Biochemist: A tyrosine between two glycines stands out in a loop of our target, the LuxR-type helix-turn-helix domain of the oxygen regulatory protein NreC from Staphylococcus aureus.

The target sequence is: TTDPFKILSKRELEILPLIAKGYGNKEIAEKLFVSVKTVEAHKTHIMTKLGLKSKPELVEYALKKK

The starting minibinder, 80 residues long, is: PSAAERRRFVRESLSRIIENGARGEDADLTLAGGRYLFREQGISPREAIELVREVMRERPGSPAIQRMARRIIRAVRAQQ

Folding the sequences together gives this model.
Amino acid sequence: TTDPFKILSKRELEILPLIAKGYGNKEIAEKLFVSVKTVEAHKTHIMTKLGLKSKPELVEYALKKK
Amino acid sequence: PSAAERRRFVRESLSRIIENGARGEDADLTLAGGRYLFREQGISPREAIELVREVMRERPGSPAIQRMARRIIRAVRAQQ
Repeated sequence: TTDPFKILSKRELEILPLIAKGYGNKEIAEKLFVSVKTVEAHKTHIMTKLGLKSKPELVEYALKKK
Repeated sequence: PSAAERRRFVRESLSRIIENGARGEDADLTLAGGRYLFREQGISPREAIELVREVMRERPGSPAIQRMARRIIRAVRAQQ
């Protein structure tokens, strides 16, 4: 029942593929025209919504997402 | 995606991961990203090490970049 398209915002869904491509916070912020602080907040929110406890788990999730 | 497309994706991602790790940004993410990147794309440990060396040959980089590349190789070898 946990479909990322149902629980993640549009911005959060845009961030996952960038994480998978290896971009860091500064690069993601530039690509999305937001601050680095905003990117960090988005990553935290994604982790909370998906039940992930750490940034490494977020990276693994992003890489598995097809 | 084809094997060639996966290898190119990994090579490009690896270059960014090494650079970000060398700058001290997302260091924990960098080491974990290296391990998961190769596994999730079906890249063997041997080929993963060769890819790191290829990236380093194309961009000799600073001592910090060289250290990060060596850490990734060591982490890959520890999984064997």

How do they meet?

Structural biologist: All the structures and binding effects here are computed predictions, not laboratory measurements. On binder helix 1, Phe9, Ser13 and Arg16 lie against target Lys21, and Arg16 extends over Gly22 and that loop tyrosine, Tyr23. Binder Asn20 hydrogen-bonds to Gly22 and Glu27. On helix 2, Leu29, Ala32, Tyr36, Arg39 and Glu40 line the target helix from Lys55 to Lys64. Each step is compared with the reference, the best design so far.

Biochemist: What does Asn20Phe do in the binder?

Structural biologist: Predicted affinity is far lower. Asn20 hydrogen-bonds to the backbone of target Gly22 and to Glu27, and with phenylalanine the binder has no reliable placement. A bulky, nonpolar ring cannot supply those bonds, which probably explains the loss.

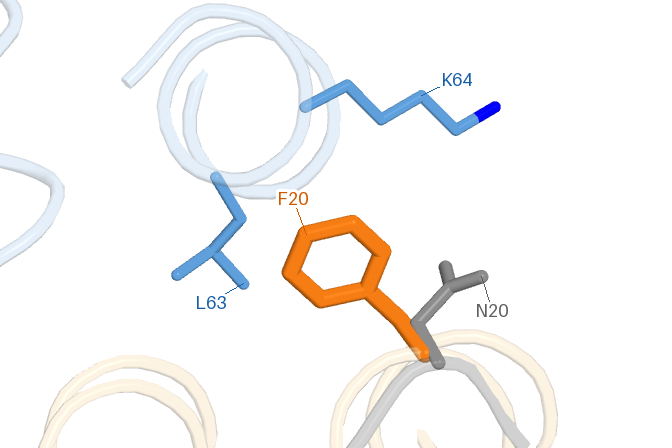
Asn20Phe, with the old binder overlaid on the new pose, the old side chain gray, the new one orange, and target Leu63 and Lys64 blue. Each close-up shows one of several predicted models, with close polar atoms joined by dashes; the description keeps to bonds found in a majority of the models.

Biochemist: And Glu25Pro with Tyr36Arg?

Structural biologist: The pair is predicted to bind far more weakly. Binder Glu25, in a loop, only grazes target Lys26, while Tyr36 rests on Pro56 and Glu60. Afterwards the docking is uncertain. Proline may constrain the loop and arginine removes an aromatic surface, but this step cannot separate their effects.

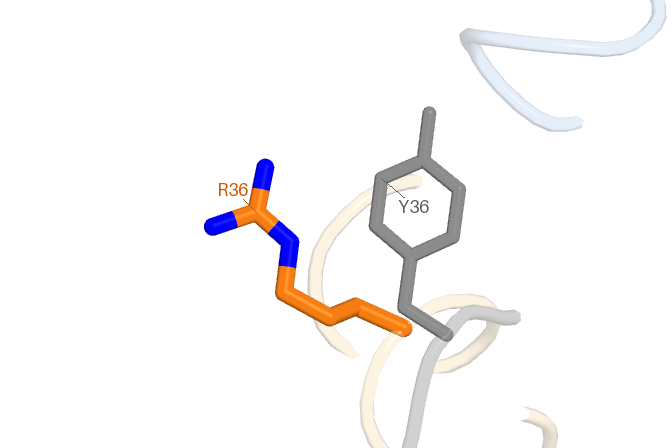
Tyr36Arg in an overlay of the binders, with no target residue near enough to draw.

Biochemist: What about Thr30Tyr with Val76Ala?

Structural biologist: That design is predicted to bind far more tightly and becomes the reference. Thr30, on helix 2, has no steady target contact, whereas tyrosine brushes the Gly22, Tyr23, Gly24 loop. Position 76, on helix 4, has no steady contact either way. Elsewhere, binder Leu37 gains target Leu63, and binder Leu29 loses Val59. Glycines leave backbone accessible, so a long aromatic side chain may suit that loop, though the credit belongs to the pair.

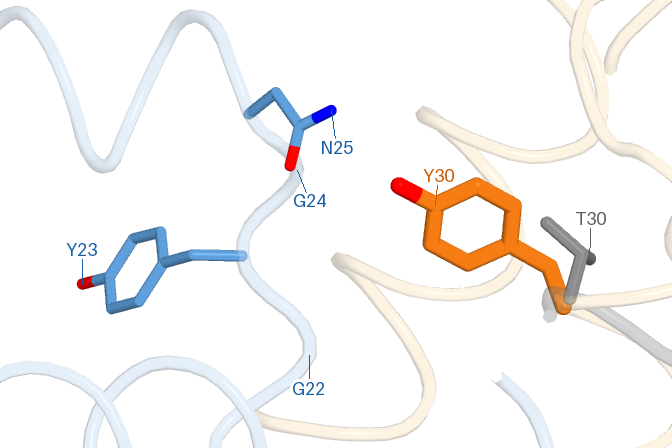
Thr30Tyr with target Gly22, Tyr23, Gly24 and Asn25.

Biochemist: How do Asn20Tyr and Tyr36Phe fare?

Structural biologist: They underperform badly in silico, leaving no dependable pose. Phenylalanine keeps the ring that meets target Pro56 but drops the hydroxyl. Tyrosine at 20 is probably too long to reproduce asparagine's bonds to target Gly22 and Glu27. Either could contribute.

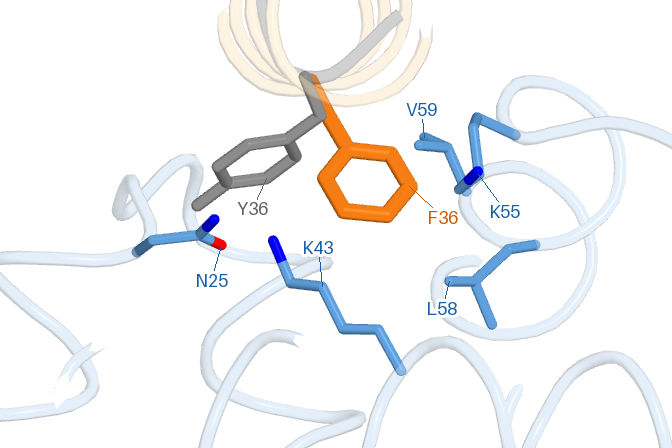
Tyr36Phe in overlay, with target Asn25, Lys43, Lys55, Leu58 and Val59.

Biochemist: And Arg11Lys with Asn20His?

Structural biologist: The modelled interaction gets much weaker, and its geometry is unresolved. Binder Arg11, on helix 1, has no steady target contact to lose. Histidine can form hydrogen bonds, but its ring may misplace them for target Gly22 and Glu27.

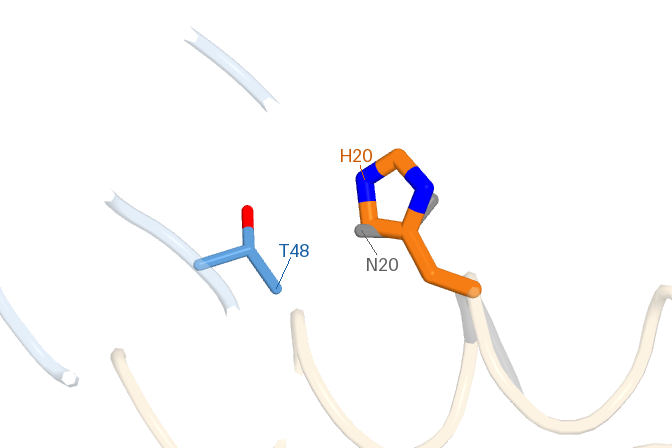
Asn20His in overlay, with target Thr48.

Biochemist: What happens with Gln79Lys?

Structural biologist: Predicted affinity is about the same, so the reference stays. Neither side chain at this helix 4 position engages the target. Binder Phe9 picks up target Ala20, and binder Arg6 approaches the similarly charged target Lys66, with no evident net effect.

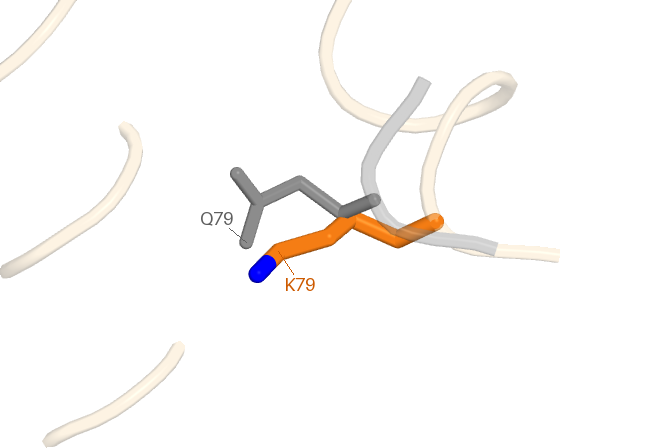
Gln79Lys, with no target residue within drawing range.

Biochemist: Ser13Ala together with Tyr36Asp?

Structural biologist: The design is predicted to bind far worse. In the reference, Ser13 lies against target Lys21 and Tyr36 covers Pro56 and Glu60; the variant cannot be placed with confidence. Aspartate removes the ring and would bring negative charge toward Glu60, a plausible double penalty.

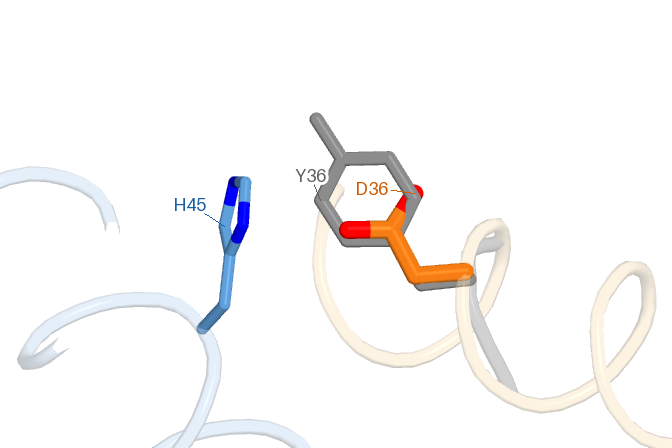
Tyr36Asp in overlay, with target His45.

Biochemist: What does Ser15Glu do?

Structural biologist: The modelled interaction is essentially unchanged, and the substitution is not kept. Neither serine nor glutamate at this helix 1 position makes a lasting target contact, so the new charge appears to have no partner there.

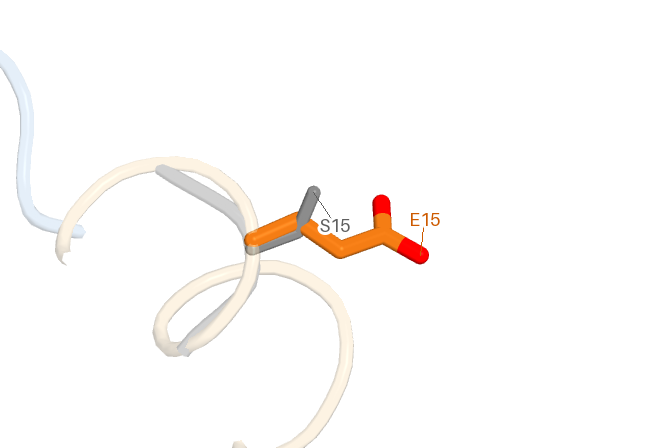
Ser15Glu, with no target residue close enough to show.

Biochemist: And Arg11Lys alone?

Structural biologist: Predicted affinity is probably lower, so arginine stays. Neither residue contacts the target steadily, and binder Tyr36 even gains target Val59. The contacts do not explain a decline.

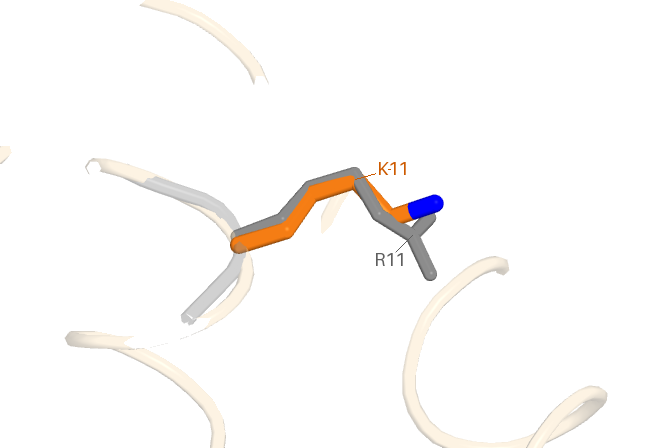
Arg11Lys, with no target residue near enough to draw.

Biochemist: What about Tyr36Arg alone?

Structural biologist: It is predicted to bind far more weakly. The seat on target Pro56 and Glu60 gives way to an uncertain pose, and here a single substitution is responsible. Arginine might seem a natural partner for Glu60, but the result suggests that tyrosine's fit against proline matters more than an added opposite charge.

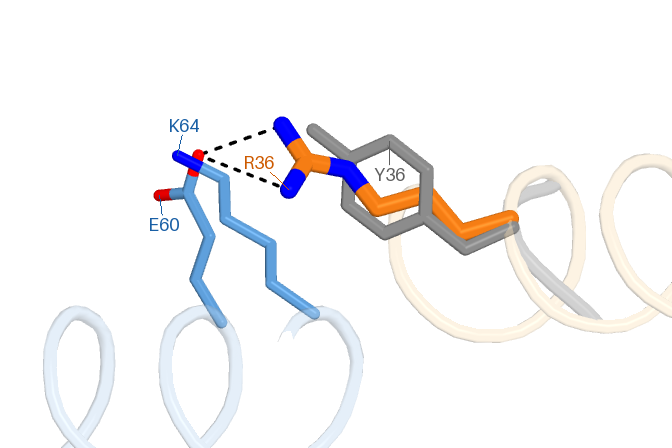
Tyr36Arg in overlay, with target Glu60 and Lys64.

Biochemist: And Ser13Ala alone?

Structural biologist: It slightly outperforms the reference in silico and is carried forward. Both residues sit against target Lys21. Serine's initial hydrogen bond to that backbone is already absent before this step, so the hydroxyl may be dispensable, and alanine favors a helix. This also points to Tyr36Asp as the trouble in the earlier pair.

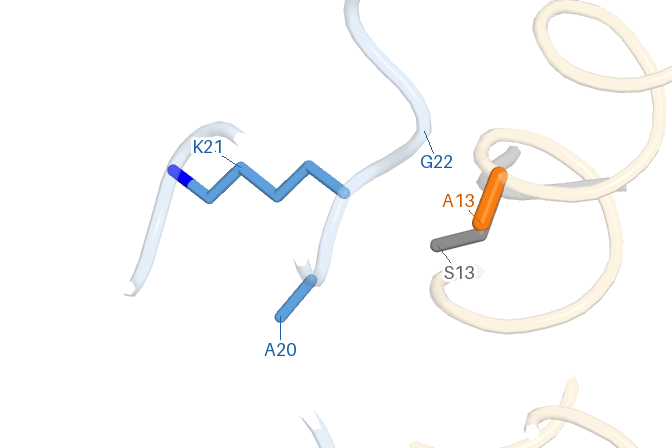
Ser13Ala with target Ala20, Lys21 and Gly22.

Biochemist: How about Leu29Phe with Tyr36Asp?

Structural biologist: Predicted affinity is much lower. Binder Leu29 normally nestles against target Lys55 and Pro56, sharing the proline with Tyr36, and changing both leaves no trustworthy arrangement. Aspartate is again suspect, so phenylalanine's own effect remains unknown.

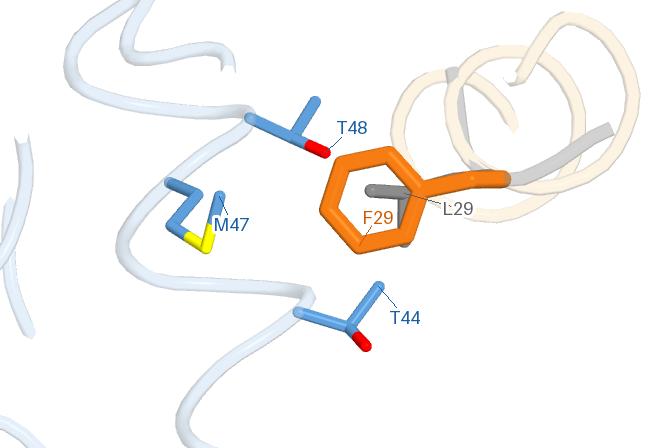
Leu29Phe in overlay, with target Thr44, Met47 and Thr48.

Biochemist: Asn20Ile with Tyr36Gln?

Structural biologist: The modelled interaction gets far weaker, with no settled docking. Isoleucine's side chain cannot hydrogen-bond to target Gly22 or Glu27, and glutamine offers Pro56 no aromatic face. Both contact patches may suffer at once.

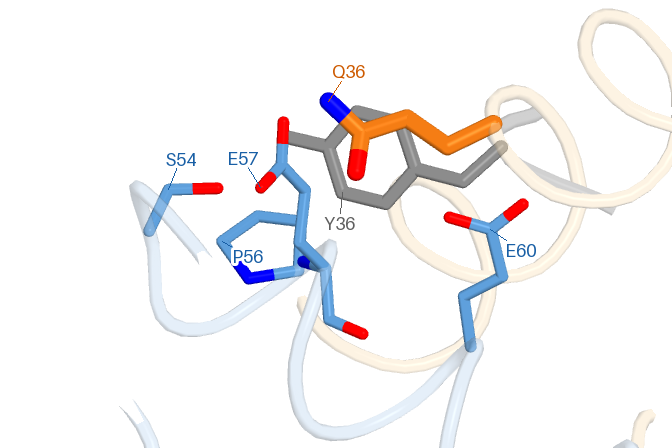
Tyr36Gln in overlay, with target Ser54, Pro56, Glu57 and Glu60.

Biochemist: What comes of Phe9Leu with Tyr36His?

Structural biologist: That pair is predicted to bind much worse. In the reference, Phe9 leans on target Ala20 and Lys21, and Tyr36 on Pro56 and Glu60; the new contacts are too uncertain to read. Leucine stays hydrophobic and histidine aromatic, but both are smaller and may cover those surfaces less well.

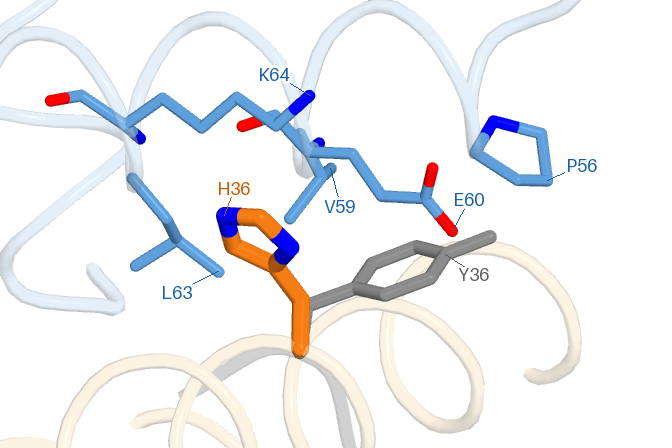
Tyr36His with target Pro56, Val59, Glu60, Leu63 and Lys64.

Biochemist: And Val10Thr with Ser15Glu?

Structural biologist: This design is predicted to bind more tightly and becomes the reference. Neither helix 1 position holds a target contact before or after, so the interface offers no explanation. Ser15Glu alone is neutral on an earlier reference, which hints at threonine or the combination, but Val10Thr is never isolated.

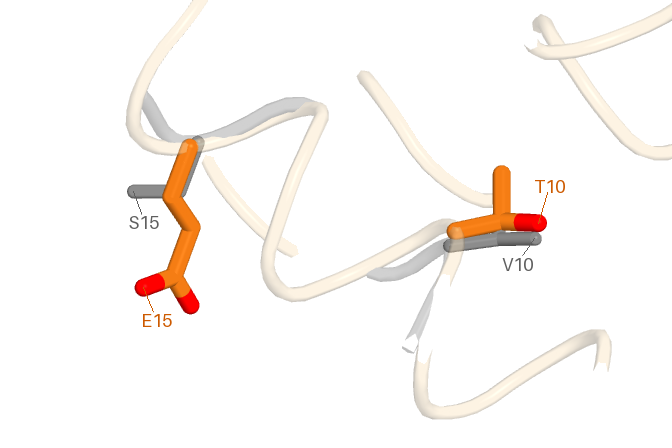
Val10Thr and Ser15Glu, with no target residue within drawing range.

Biochemist: What about Ala13Ser with Asn20Val?

Structural biologist: It underperforms by a wide margin in silico, without a credible pose. Serine beside target Lys21 is only slightly less favorable in the earlier comparison, so valine is the likelier cause. Its nonpolar side chain cannot replace the bonds to target Gly22 and Glu27.

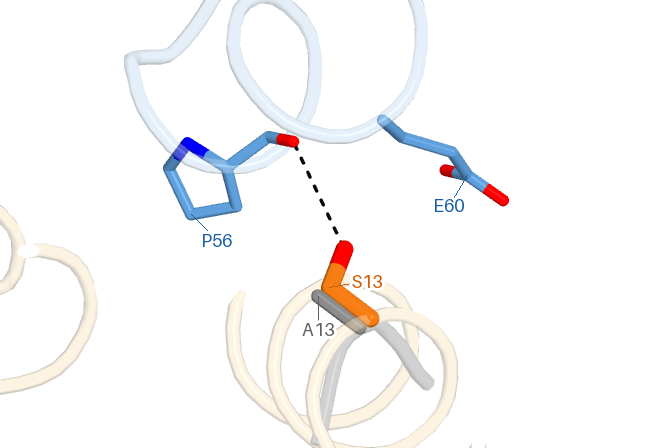
Ala13Ser in overlay, with target Pro56 and Glu60.

Biochemist: Ala13Thr with Arg16Leu?

Structural biologist: Predicted affinity is far lower. Binder Arg16 hydrogen-bonds to the backbone of target Lys21 and to Tyr23 while lying along Gly22 and Tyr23; the variant's placement is doubtful. Leucine lacks arginine's reach and donors, and branched threonine may crowd Lys21 where alanine fits. Their shares cannot be separated.

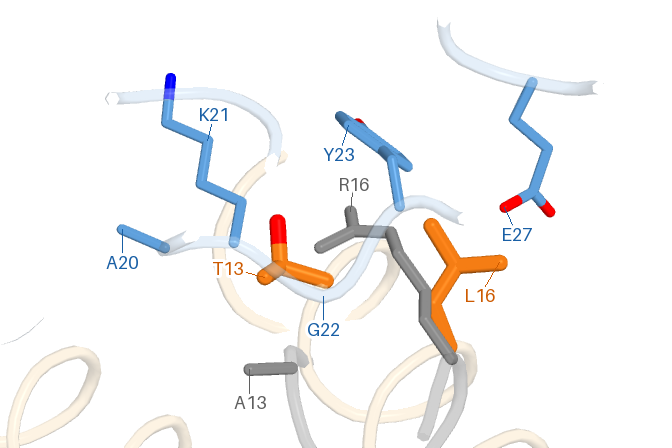
Arg16Leu and Ala13Thr with target Ala20, Lys21, Gly22, Tyr23 and Glu27.

Biochemist: And Glu12Gln with Tyr30Leu?

Structural biologist: The pair is predicted to bind far more weakly and is not kept. Position 12, on helix 1, loses its faint touch on target Lys21. Tyr30 skims target Gly22 through Asn25, whereas leucine grazes only Gly22. The interface also shifts: binder Glu25 settles against target Gly24 and Asn25, bonding to the latter's backbone, Phe9 loses target Ala20, and binder Glu19 leaves the like-charged Glu27. Reduced loop coverage or lost attraction to Lys21 may outweigh the apparent gains.

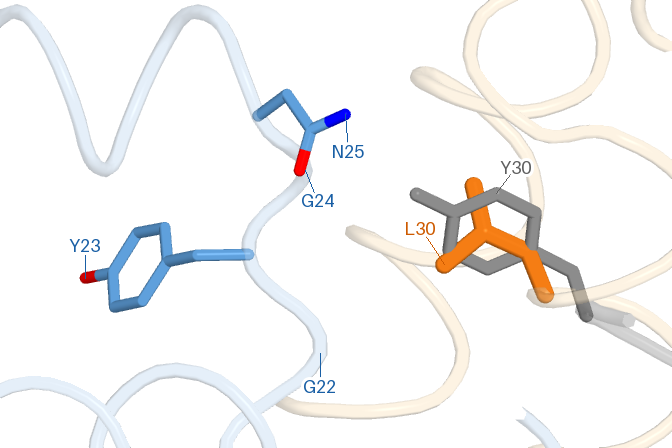
Tyr30Leu with target Gly22, Tyr23, Gly24 and Asn25.

Biochemist: Which design comes out best overall?

Structural biologist: The one carrying Val10Thr, Ser13Ala, Ser15Glu, Thr30Tyr and Val76Ala. It is predicted to bind far better than the start, with a confidently modelled interface.

Its sequence is: PSAAERRRFTREALERIIENGARGEDADLYLAGGRYLFREQGISPREAIELVREVMRERPGSPAIQRMARRIIRAARAQQ

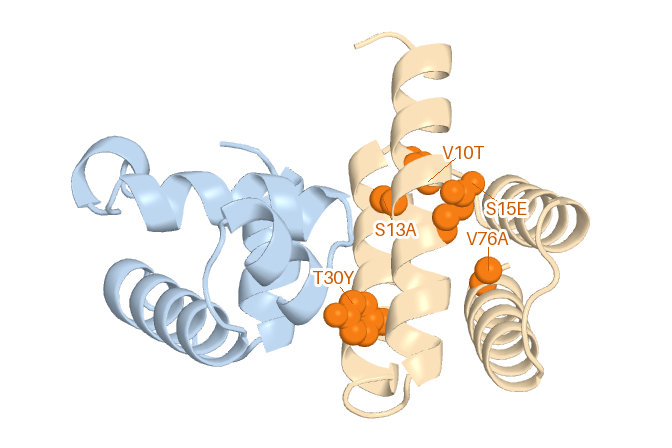
The final complex, with the target pale blue, the binder pale orange and side chains that differ from the start as orange spheres.

Biochemist: So what does this target want from a binder?

Structural biologist: At the target's Gly22 and Tyr23 loop, the predictions favor precisely placed hydrogen bonds: a short amide at binder position 20, also reaching Glu27, and a long arginine at 16, though that is changed only in a pair. Against target Lys21, the best design keeps Phe9, and alanine is slightly preferred to serine at 13.

On the target helix, the predictions favor binder Tyr36 over Pro56 and Glu60. Binder Leu29 and Leu37 add nonpolar contacts, and Arg39 forms a salt bridge with Glu60, though their individual value is untested. The largest predicted gain comes with Tyr30 beside the target loop, together with Ala76, and the gain from Thr10 with Glu15 suggests that positions outside the interface also count.

Above all, avoid replacing Asn20 or Tyr36. Every design that changes either, alone or in a pair, is predicted to bind far worse, even when the replacement looks chemically similar.